An arginine on an exposed strand marked this site, a positive charge on an otherwise largely uncharged surface. It belonged to our target, a DUF2922 domain-containing protein from Peptoniphilaceae.

The target sequence was: MDKKYLNLTFVDEGQKQATLRVNTPKDGLDGNTAKAGAQAIVASGIFRAKGKFVAAQKAELVTVTSDTLFTVNE

We began from this nanobody of 124 residues: QVQLQESGGGLVQAGESLRLSCAASGGTSSINIMGWFRQAPGKEREFVASINVRRGSTYAMDFVKGRFTISRDNSKNTLYLQMNSLKPEDTAVYYCAAFAILRDYGEPEVDLYWGQGTQVTVSS

The two are predicted to dock like this:
């Protein structure tokens, strides 16, 4: 089954980067919500690289697929 | 799972006020940020205002600053948006959102929850 999440990469005032994983357990992630979510994260002041975030630099939608190859019966 | 339910939308005339509510239920103890977003037809969803749940500090985007006030009632897990001096440009579906922090070590991770939205229409 597929798992999707958003990687948002932010930059601080000193040009240091940090990446934050964002999940939307109920609704899908898309570019429409990614920019708005990033603005809220910057405004919150909760997350940081070396310094406080000033902007989002990149948004990536990541899809992870896994297939079960083996299960041990108990 | 956090569930968010907006209410209080409607049709008002320019210059009037409206108060939106958002009730949060489910696993709300990890919520650190709540906010309001809006989306007009054919436009991208945009951030309006947020509140830091633990500190109570608030932020509002410049296009609503001085007109909209975000607040929260901790005893009821309810987020509010007081919208004053409404303009036709404020017409949109308004969404409540919550950010729950899952991990703050290694790769930081949050869950973002959305409500279903409530329509606000401001006529001239």
């Amino acid at each position: 089954m597929d798992k999707k999440y958003l990687n948002l990469t932010f930059v601080d005032e000193g040009q240091k980067q940090a990446t934050l994983r964002v999940n939307t357990p109920k609704d899908g992630l898309d570019g429409n919500t990614a920019k708005a979510g990033a603005q809220a994260i910057v405004a919150s002041g909760i997350f940081r690289a070396k310094g406080k975030f000033v902007a989002a630099q990149k948004a990536e939608l990541v899809t992870v697929t896994s297939d079960t190859l083996f299960t041990v019966n108990e | 799972q956090v569930q968010l339910q907006e209410s209080g939308g409607g049709l008002v005339q320019a210059g009037e006020s409206l108060r939106l509510s958002c009730a949060a239920s489910g696993g709300t103890s990890s919520i650190n940020i709540m906010g309001w977003f809006r989306q007009a037809p054919g436009k991208e969803r945009e951030f309006v205002a947020s509140i830091n749940v633990r500190r109570g500090s608030t932020y509002a985007m410049d296009f609503v600053k001085g007109r909209f006030t975000i607040s929260r009632d901790n005893s009821k897990n309810t987020l509010y948006l007081q919208m004053n001096s409404l303009k036709p440009e404020d017409t949109a579906v308004y969404y409540c959102a919550a950010f729950a922090i899952l991990r703050d070590y290694g790769e930081p991770e949050v869950d973002l929850y959305w409500g279903q939205g409530t329509q606000v229409t401001v006529s001239s």

All the structures and binding effects here came from computer prediction, and none from a laboratory test. Residues were numbered sequentially along each chain, without an antibody scheme.

That arginine was R21. At the start, the binder's CDR3 lay beside its strand, with P108, V110 and L112 making backbone hydrogen bonds along it and E109 forming a salt bridge to R21. The binder's framework covered the target's helical surface from N32 to A43, while I33, N52 and I101 of its CDRs reached the target's loop residues I46 and F47. Each mutant was built on the best design so far, the template, and compared with it.

The model flagged N32L/N52Y/P108Q as probably far looser than the template. The binder's N32 had grazed the target's I46, N52 had rested on it, and P108 had lain against the target's L20. The mutant could not be placed reliably, so there were no new contacts to explain the loss.

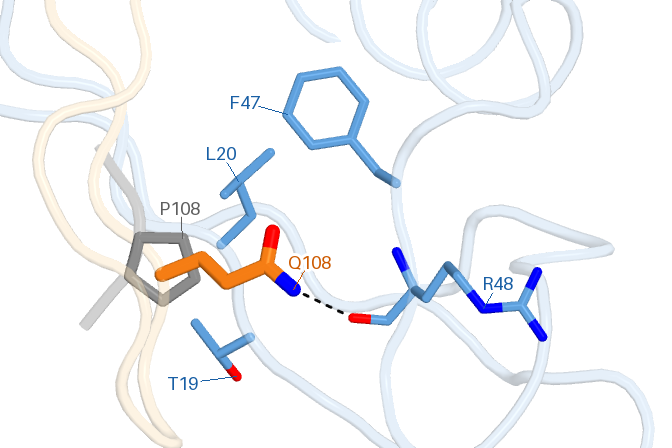
The binder's P108Q beside target T19, L20 and F47, with the old side chain gray, the new one orange and the target's residues blue. These views use one predicted model apiece and draw its polar contacts as dashes; some don't hold up in repeat predictions, and the text doesn't count them.

With F99S/D111E swapped in, the binder ended up much weaker in the prediction. Its F99 had covered A40 and I41 on the target helix, and its D111 had hydrogen-bonded to the target's N23. No dependable complex emerged. Serine may have left a nonpolar patch bare, though the longer acid could also have mattered.

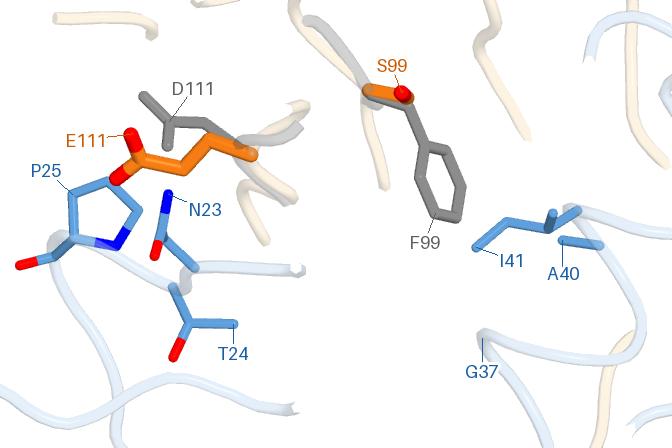
F99S/D111E laid onto the template's pose, near target N23, P25, A40 and I41.

The I33L/N52I/Y113N mutant was predicted to be a stronger binder than the template. In CDR1, L33 kept the old contacts with the target's S44 and I46. In CDR2, I52 met that same I46 with a hydrocarbon in place of an amide, plausibly a better match for a greasy side chain. In CDR3, N113 only brushed the target's P25, where tyrosine had rested, and neighbouring L112 gained a backbone hydrogen bond to the target's T24. No substitution could take sole credit, and all three passed into the new template.

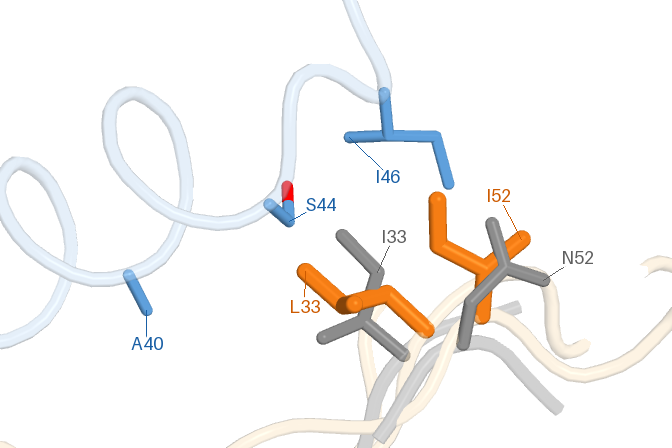
I33L and N52I beside target A40, S44 and I46.

The predicted effect of I52M/I101A/L112A was much weaker binding. The binder's I52, I101 and L112 had touched the target's I46, F47 and V22, respectively, and the mutant found no convincing placement. The alanines probably removed too much nonpolar surface, although methionine's part remained unknown.

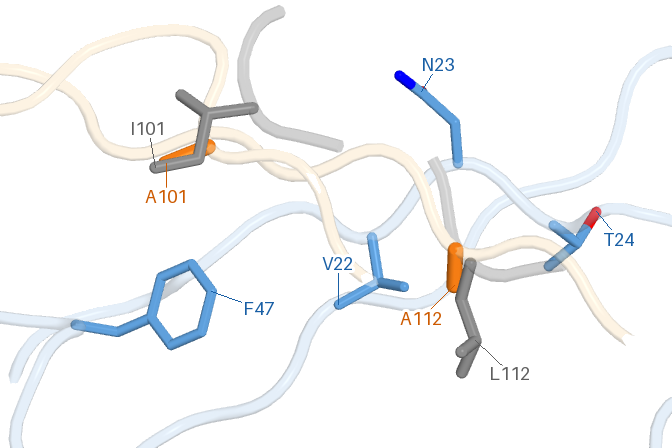
I101A and L112A with target V22, N23, T24 and F47.

The predicted affinity conferred by I101L/N113Y trailed that of the template. L101 still reached the target's F47, and tyrosine again lay against the target's P25. Among other gains and losses, the binder's L112 gave up its bond to the target's T24. That bond had arrived together with N113, hinting at a link, but the altered branching at 101 could equally have been responsible.

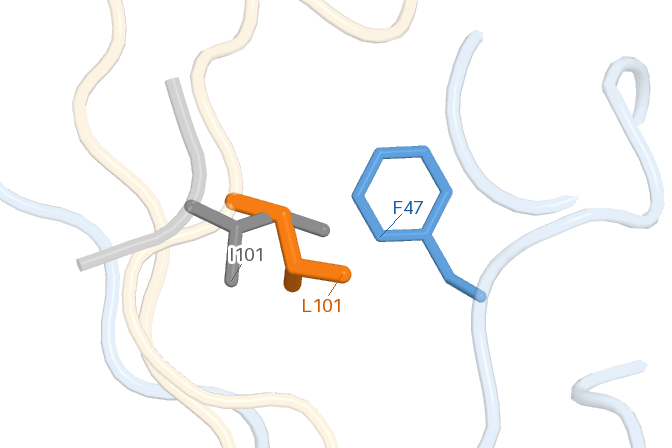
I101L next to target F47.

The prediction flagged F99Y/V110I as probably tighter than the template. Y99 kept the ring's contacts with the target's A40 and I41, and added both packing and a hydrogen bond at G37 of the same helix. Glycine has no side chain, which leaves its backbone accessible to a hydroxyl. I110 retained the strand pairing and the contact with the target's F47, while touching the target's V22 instead of L20. The salt bridge from binder E44 to target K35 disappeared. Both substitutions were carried forward in the new template.

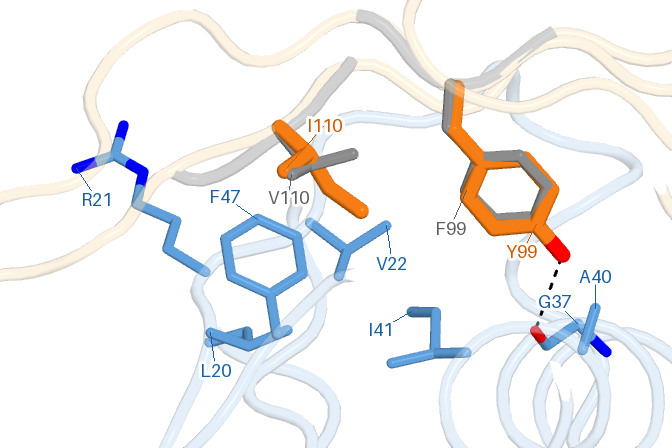
F99Y/V110I among target L20, V22, G37, I41 and F47.

Swapping in Y99T/P108I/D111H left a binder expected to be far weaker, with no trustworthy structure for the complex. Threonine was presumably too short to reach the target's G37 as tyrosine had. But the mutant also gave up the rigid proline beside the target's L20 and the aspartate bonded to its N23, so the cause stayed open.

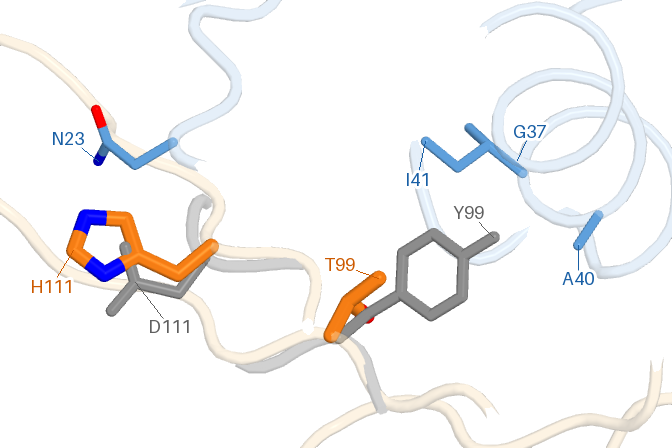
Y99T and D111H laid onto the template's pose, with target N23, G37, A40 and I41.

The Y99F/I101V/I110V mutant was modelled as a much weaker binder than the template. Without the hydroxyl, F99 lost the target's G37. V101 kept the target's F47 but lost its I46, and V110 shifted from the target's V22 to L20. Small trims seemed to add up, and the return of the salt bridge from binder E44 to target K35 did not compensate.

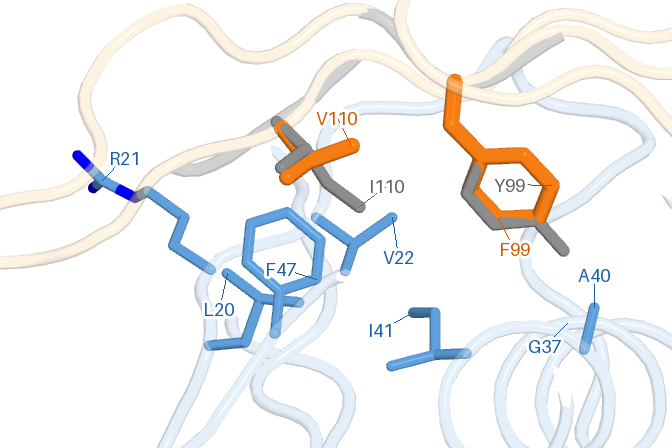
I110V and Y99F with target L20, V22, G37 and F47.

The expected effect of L33I/I52V/Y99F was that binding weakened. I33 and V52 actually added contacts, with the target's F47 and I46 respectively. F99 still touched the target's G37 but could not hydrogen-bond to it, and the binder's R45 and W114 lost some packing along the helix. Extra contact at the loop apparently did not repay a poorer fit there.

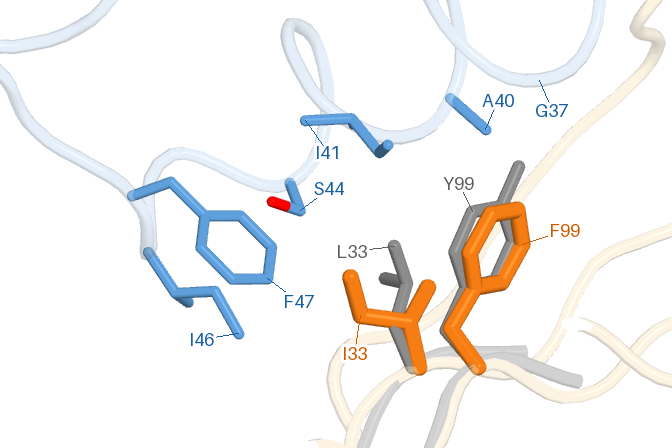
Y99F and L33I near target G37, I41, S44 and I46.

The computed affinity of E109S/L112T/N113R fell far behind the template's. S109 still touched the target's R21, but without the salt bridge or the hydrogen bond to the target's N23. T112 made polar contacts with the target's N23 and T24 while losing its V22, and R113, like the asparagine, hardly met the target's P25. New hydrogen bonds seemed a poor exchange for charge pairing and nonpolar packing.

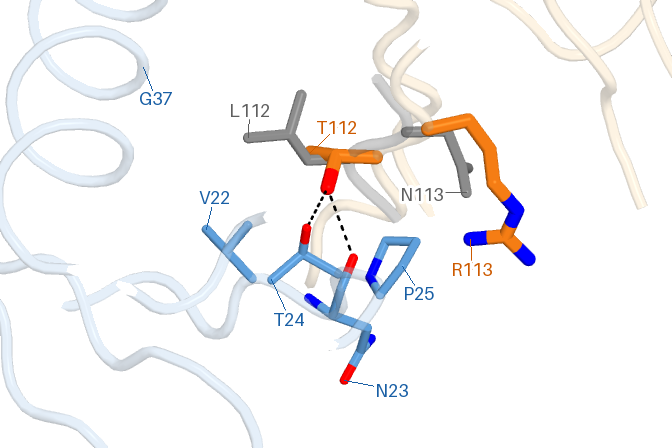
L112T and N113R beside target V22, N23, T24 and P25.

S50D/I101T was flagged by the model as probably much looser than the template. Isoleucine had lain against the target's I46 and F47, whereas the smaller, more polar threonine merely skimmed that phenylalanine. D50 brought a charge near the target's A40 and S44 with no evident partner. Either change could have been costly, since polar groups give up favourable contacts with water on entering an interface.

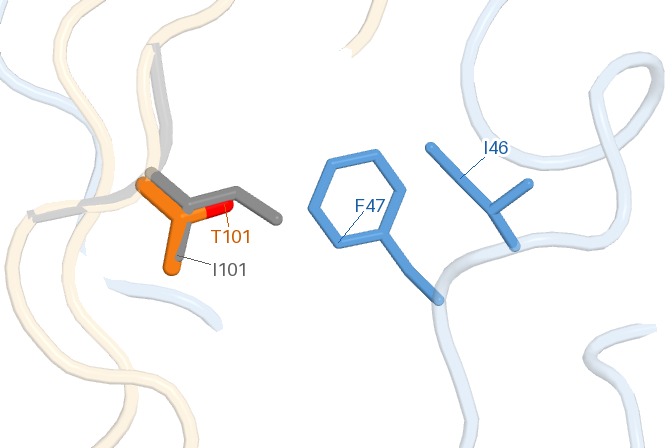
I101T beside target I46 and F47.

With I110T/D111F swapped in, the binder ended up far weaker by prediction, and its position on the target was uncertain. I110 had sat against the target's V22 and F47, while D111 had bonded to the target's N23. The mutant put a polar group at the nonpolar position and a nonpolar ring at the polar one, a plausible mismatch in both places.

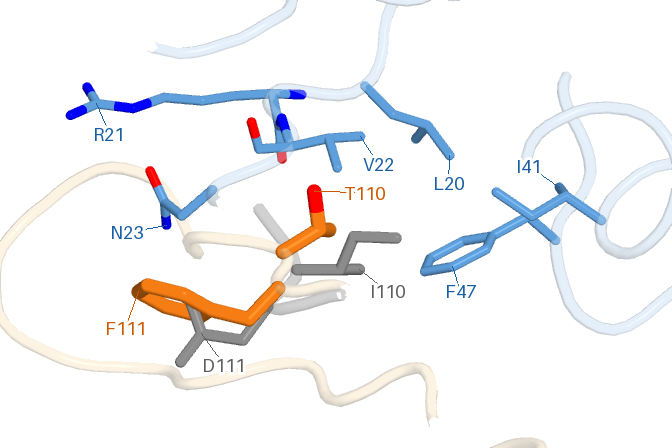
I110T/D111F laid onto the template's pose, near target R21, V22, N23 and F47.

The P108F/L112A mutant was predicted to bind far more weakly than the template. The original side chains had rested on the target's L20 and V22, at either end of the paired strand. With no reliable complex to inspect, we could only suspect that a bulky ring at one end, a shortened side chain at the other, or both had unsettled the pairing.

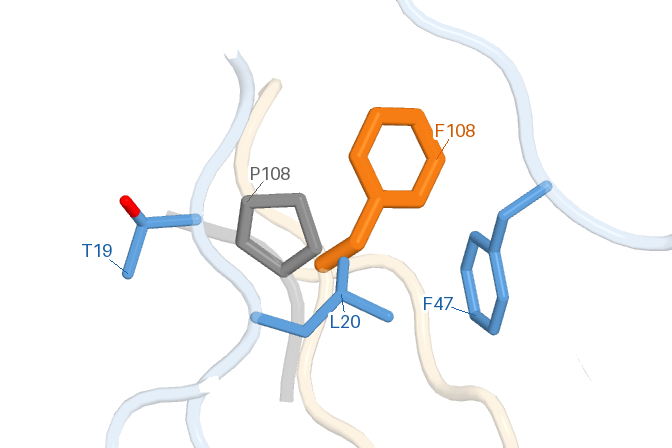
P108F laid onto the template's pose, beside target T19, L20 and F47.

The modelled effect of I52V/I101V/I110V was a large drop in binding. Each side chain lost just one carbon. V52 kept the target's S44 and gained its I46, but V101 let go of I46, and V110 again traded the target's V22 for L20. Because the binder's Y99 was unchanged, the tyrosine appeared insufficient without the fuller aliphatic side chains.

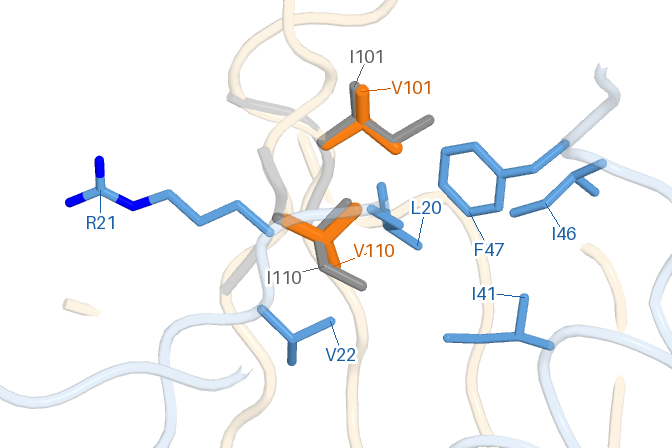
I110V and I101V among target L20, V22, I46 and F47.

The affinity expected from L102N/E109R/L112Q trailed the template's by a wide margin. Position 102 had scarcely touched the target to begin with. R109, however, placed a positive charge beside the target's R21, where a salt bridge had been. Q112 kept the backbone pairing but left the target's V22, and the binder's Y99 lost its bond to the helix. Charge repulsion was a reasonable suspect, though it was not isolated.

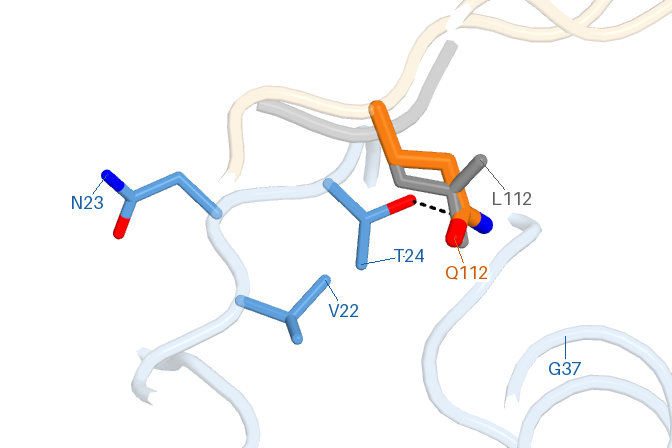
L112Q near target V22, N23 and T24.

The prediction flagged L33I/Y99F/I110V as probably far looser than the template. I33 lost the target's S44, F99 lost its G37, and V110 lost its V22. The binder's W114 also came away from that glycine. Substitutions that looked conservative had thinned the contacts on helix and strand together.

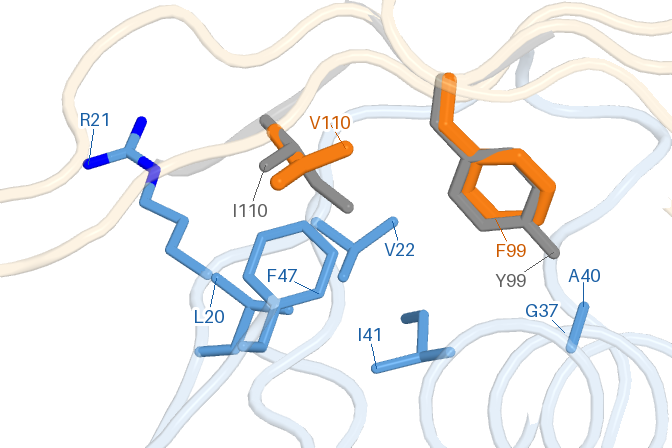
I110V and Y99F beside target V22, G37, A40 and I41.

Swapping in Y99F/R103Y/I110V gave a much weaker binder in the model. Position 103 made no lasting contact as either arginine or tyrosine. F99 again lost the target's G37, and V110 kept its backbone bonds but no longer nestled against the target's V22 or F47. This pointed to positions 99 and 110 as a pair, though an indirect effect from 103 remained possible.

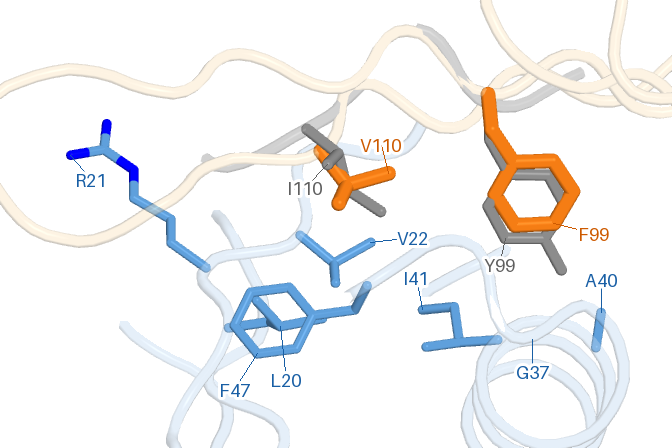
I110V and Y99F near target R21, V22, G37 and F47.

The L33I/I52N/Y99F mutant was computed to be a far weaker binder than the template. I33 held the same partners as leucine, N52 moved from the target's S44 to I46, and F99 lacked the bond to the target's G37. The earlier L33I/I52V/Y99F differed only at 52 and had suffered less, which suggested that an aliphatic side chain suited this spot better than an amide.

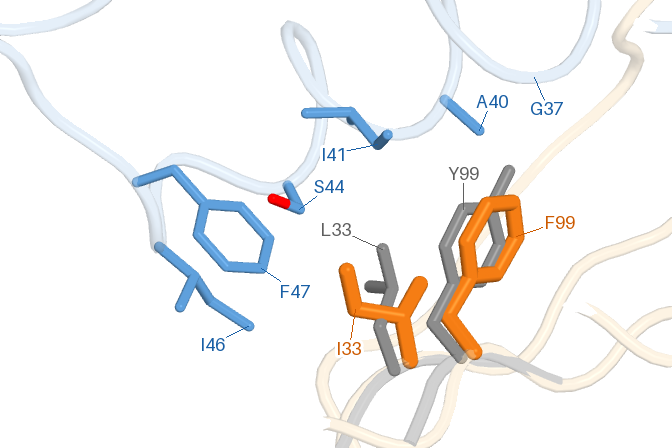
Y99F and L33I with target G37, A40, S44 and I46.

The predicted effect of I52L/N113M was binding neither stronger nor weaker. L52 touched the target's I46 in place of S44, and M113 settled against the target's P25, which asparagine had only brushed. Leucine seemed an acceptable alternative at 52, and the added proline contact brought no evident benefit. The template was kept.

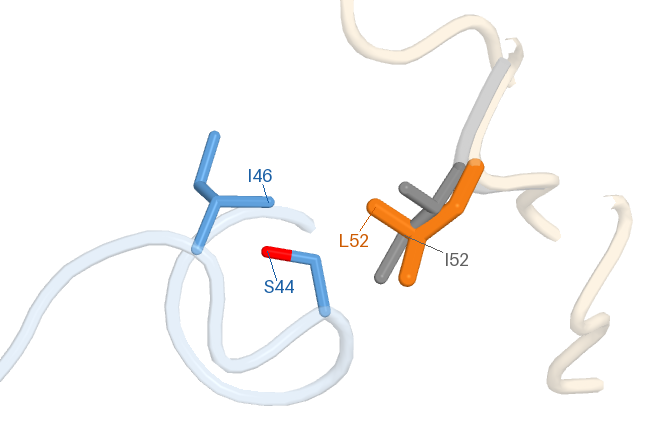
I52L beside target S44 and I46.

The best design overall therefore carried I33L/N52I/F99Y/V110I/Y113N. Its interface was modelled with confidence, and it was predicted to bind far better than the starting nanobody.

Its sequence was: QVQLQESGGGLVQAGESLRLSCAASGGTSSINLMGWFRQAPGKEREFVASIIVRRGSTYAMDFVKGRFTISRDNSKNTLYLQMNSLKPEDTAVYYCAAYAILRDYGEPEIDLNWGQGTQVTVSS

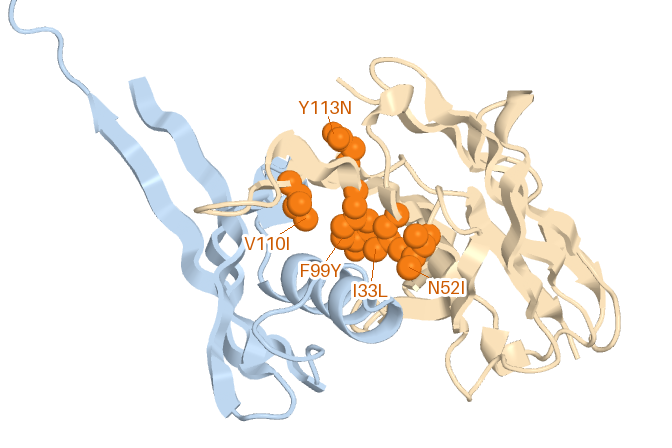
The whole final complex, with the target pale blue, the binder pale orange and the side chains that differ from the start as orange spheres.

So what did this target want? Along its strand, the predictions favoured a CDR3 paired backbone to backbone, with the binder's P108, I110 and L112 covering the target's L20, V22 and F47, and the binder's acidic E109 and D111 serving the target's R21 and N23. On the helix, they favoured a tyrosine at binder position 99, bonded to the target's G37, alongside the framework aromatics F37, F47 and W114. Around the target's S44, I46 and F47, they favoured aliphatic binder residues: leucine at 33, isoleucine or leucine at 52, and isoleucine at 101. Binder position 113 did not appear to need close packing.

The predictions went against mutants that shrank those nonpolar side chains or made them polar, removed the hydroxyl at 99, or set a positive charge against the target's R21. Because the substitutions always came in groups, the evidence was firmer for this overall pattern than for any single residue.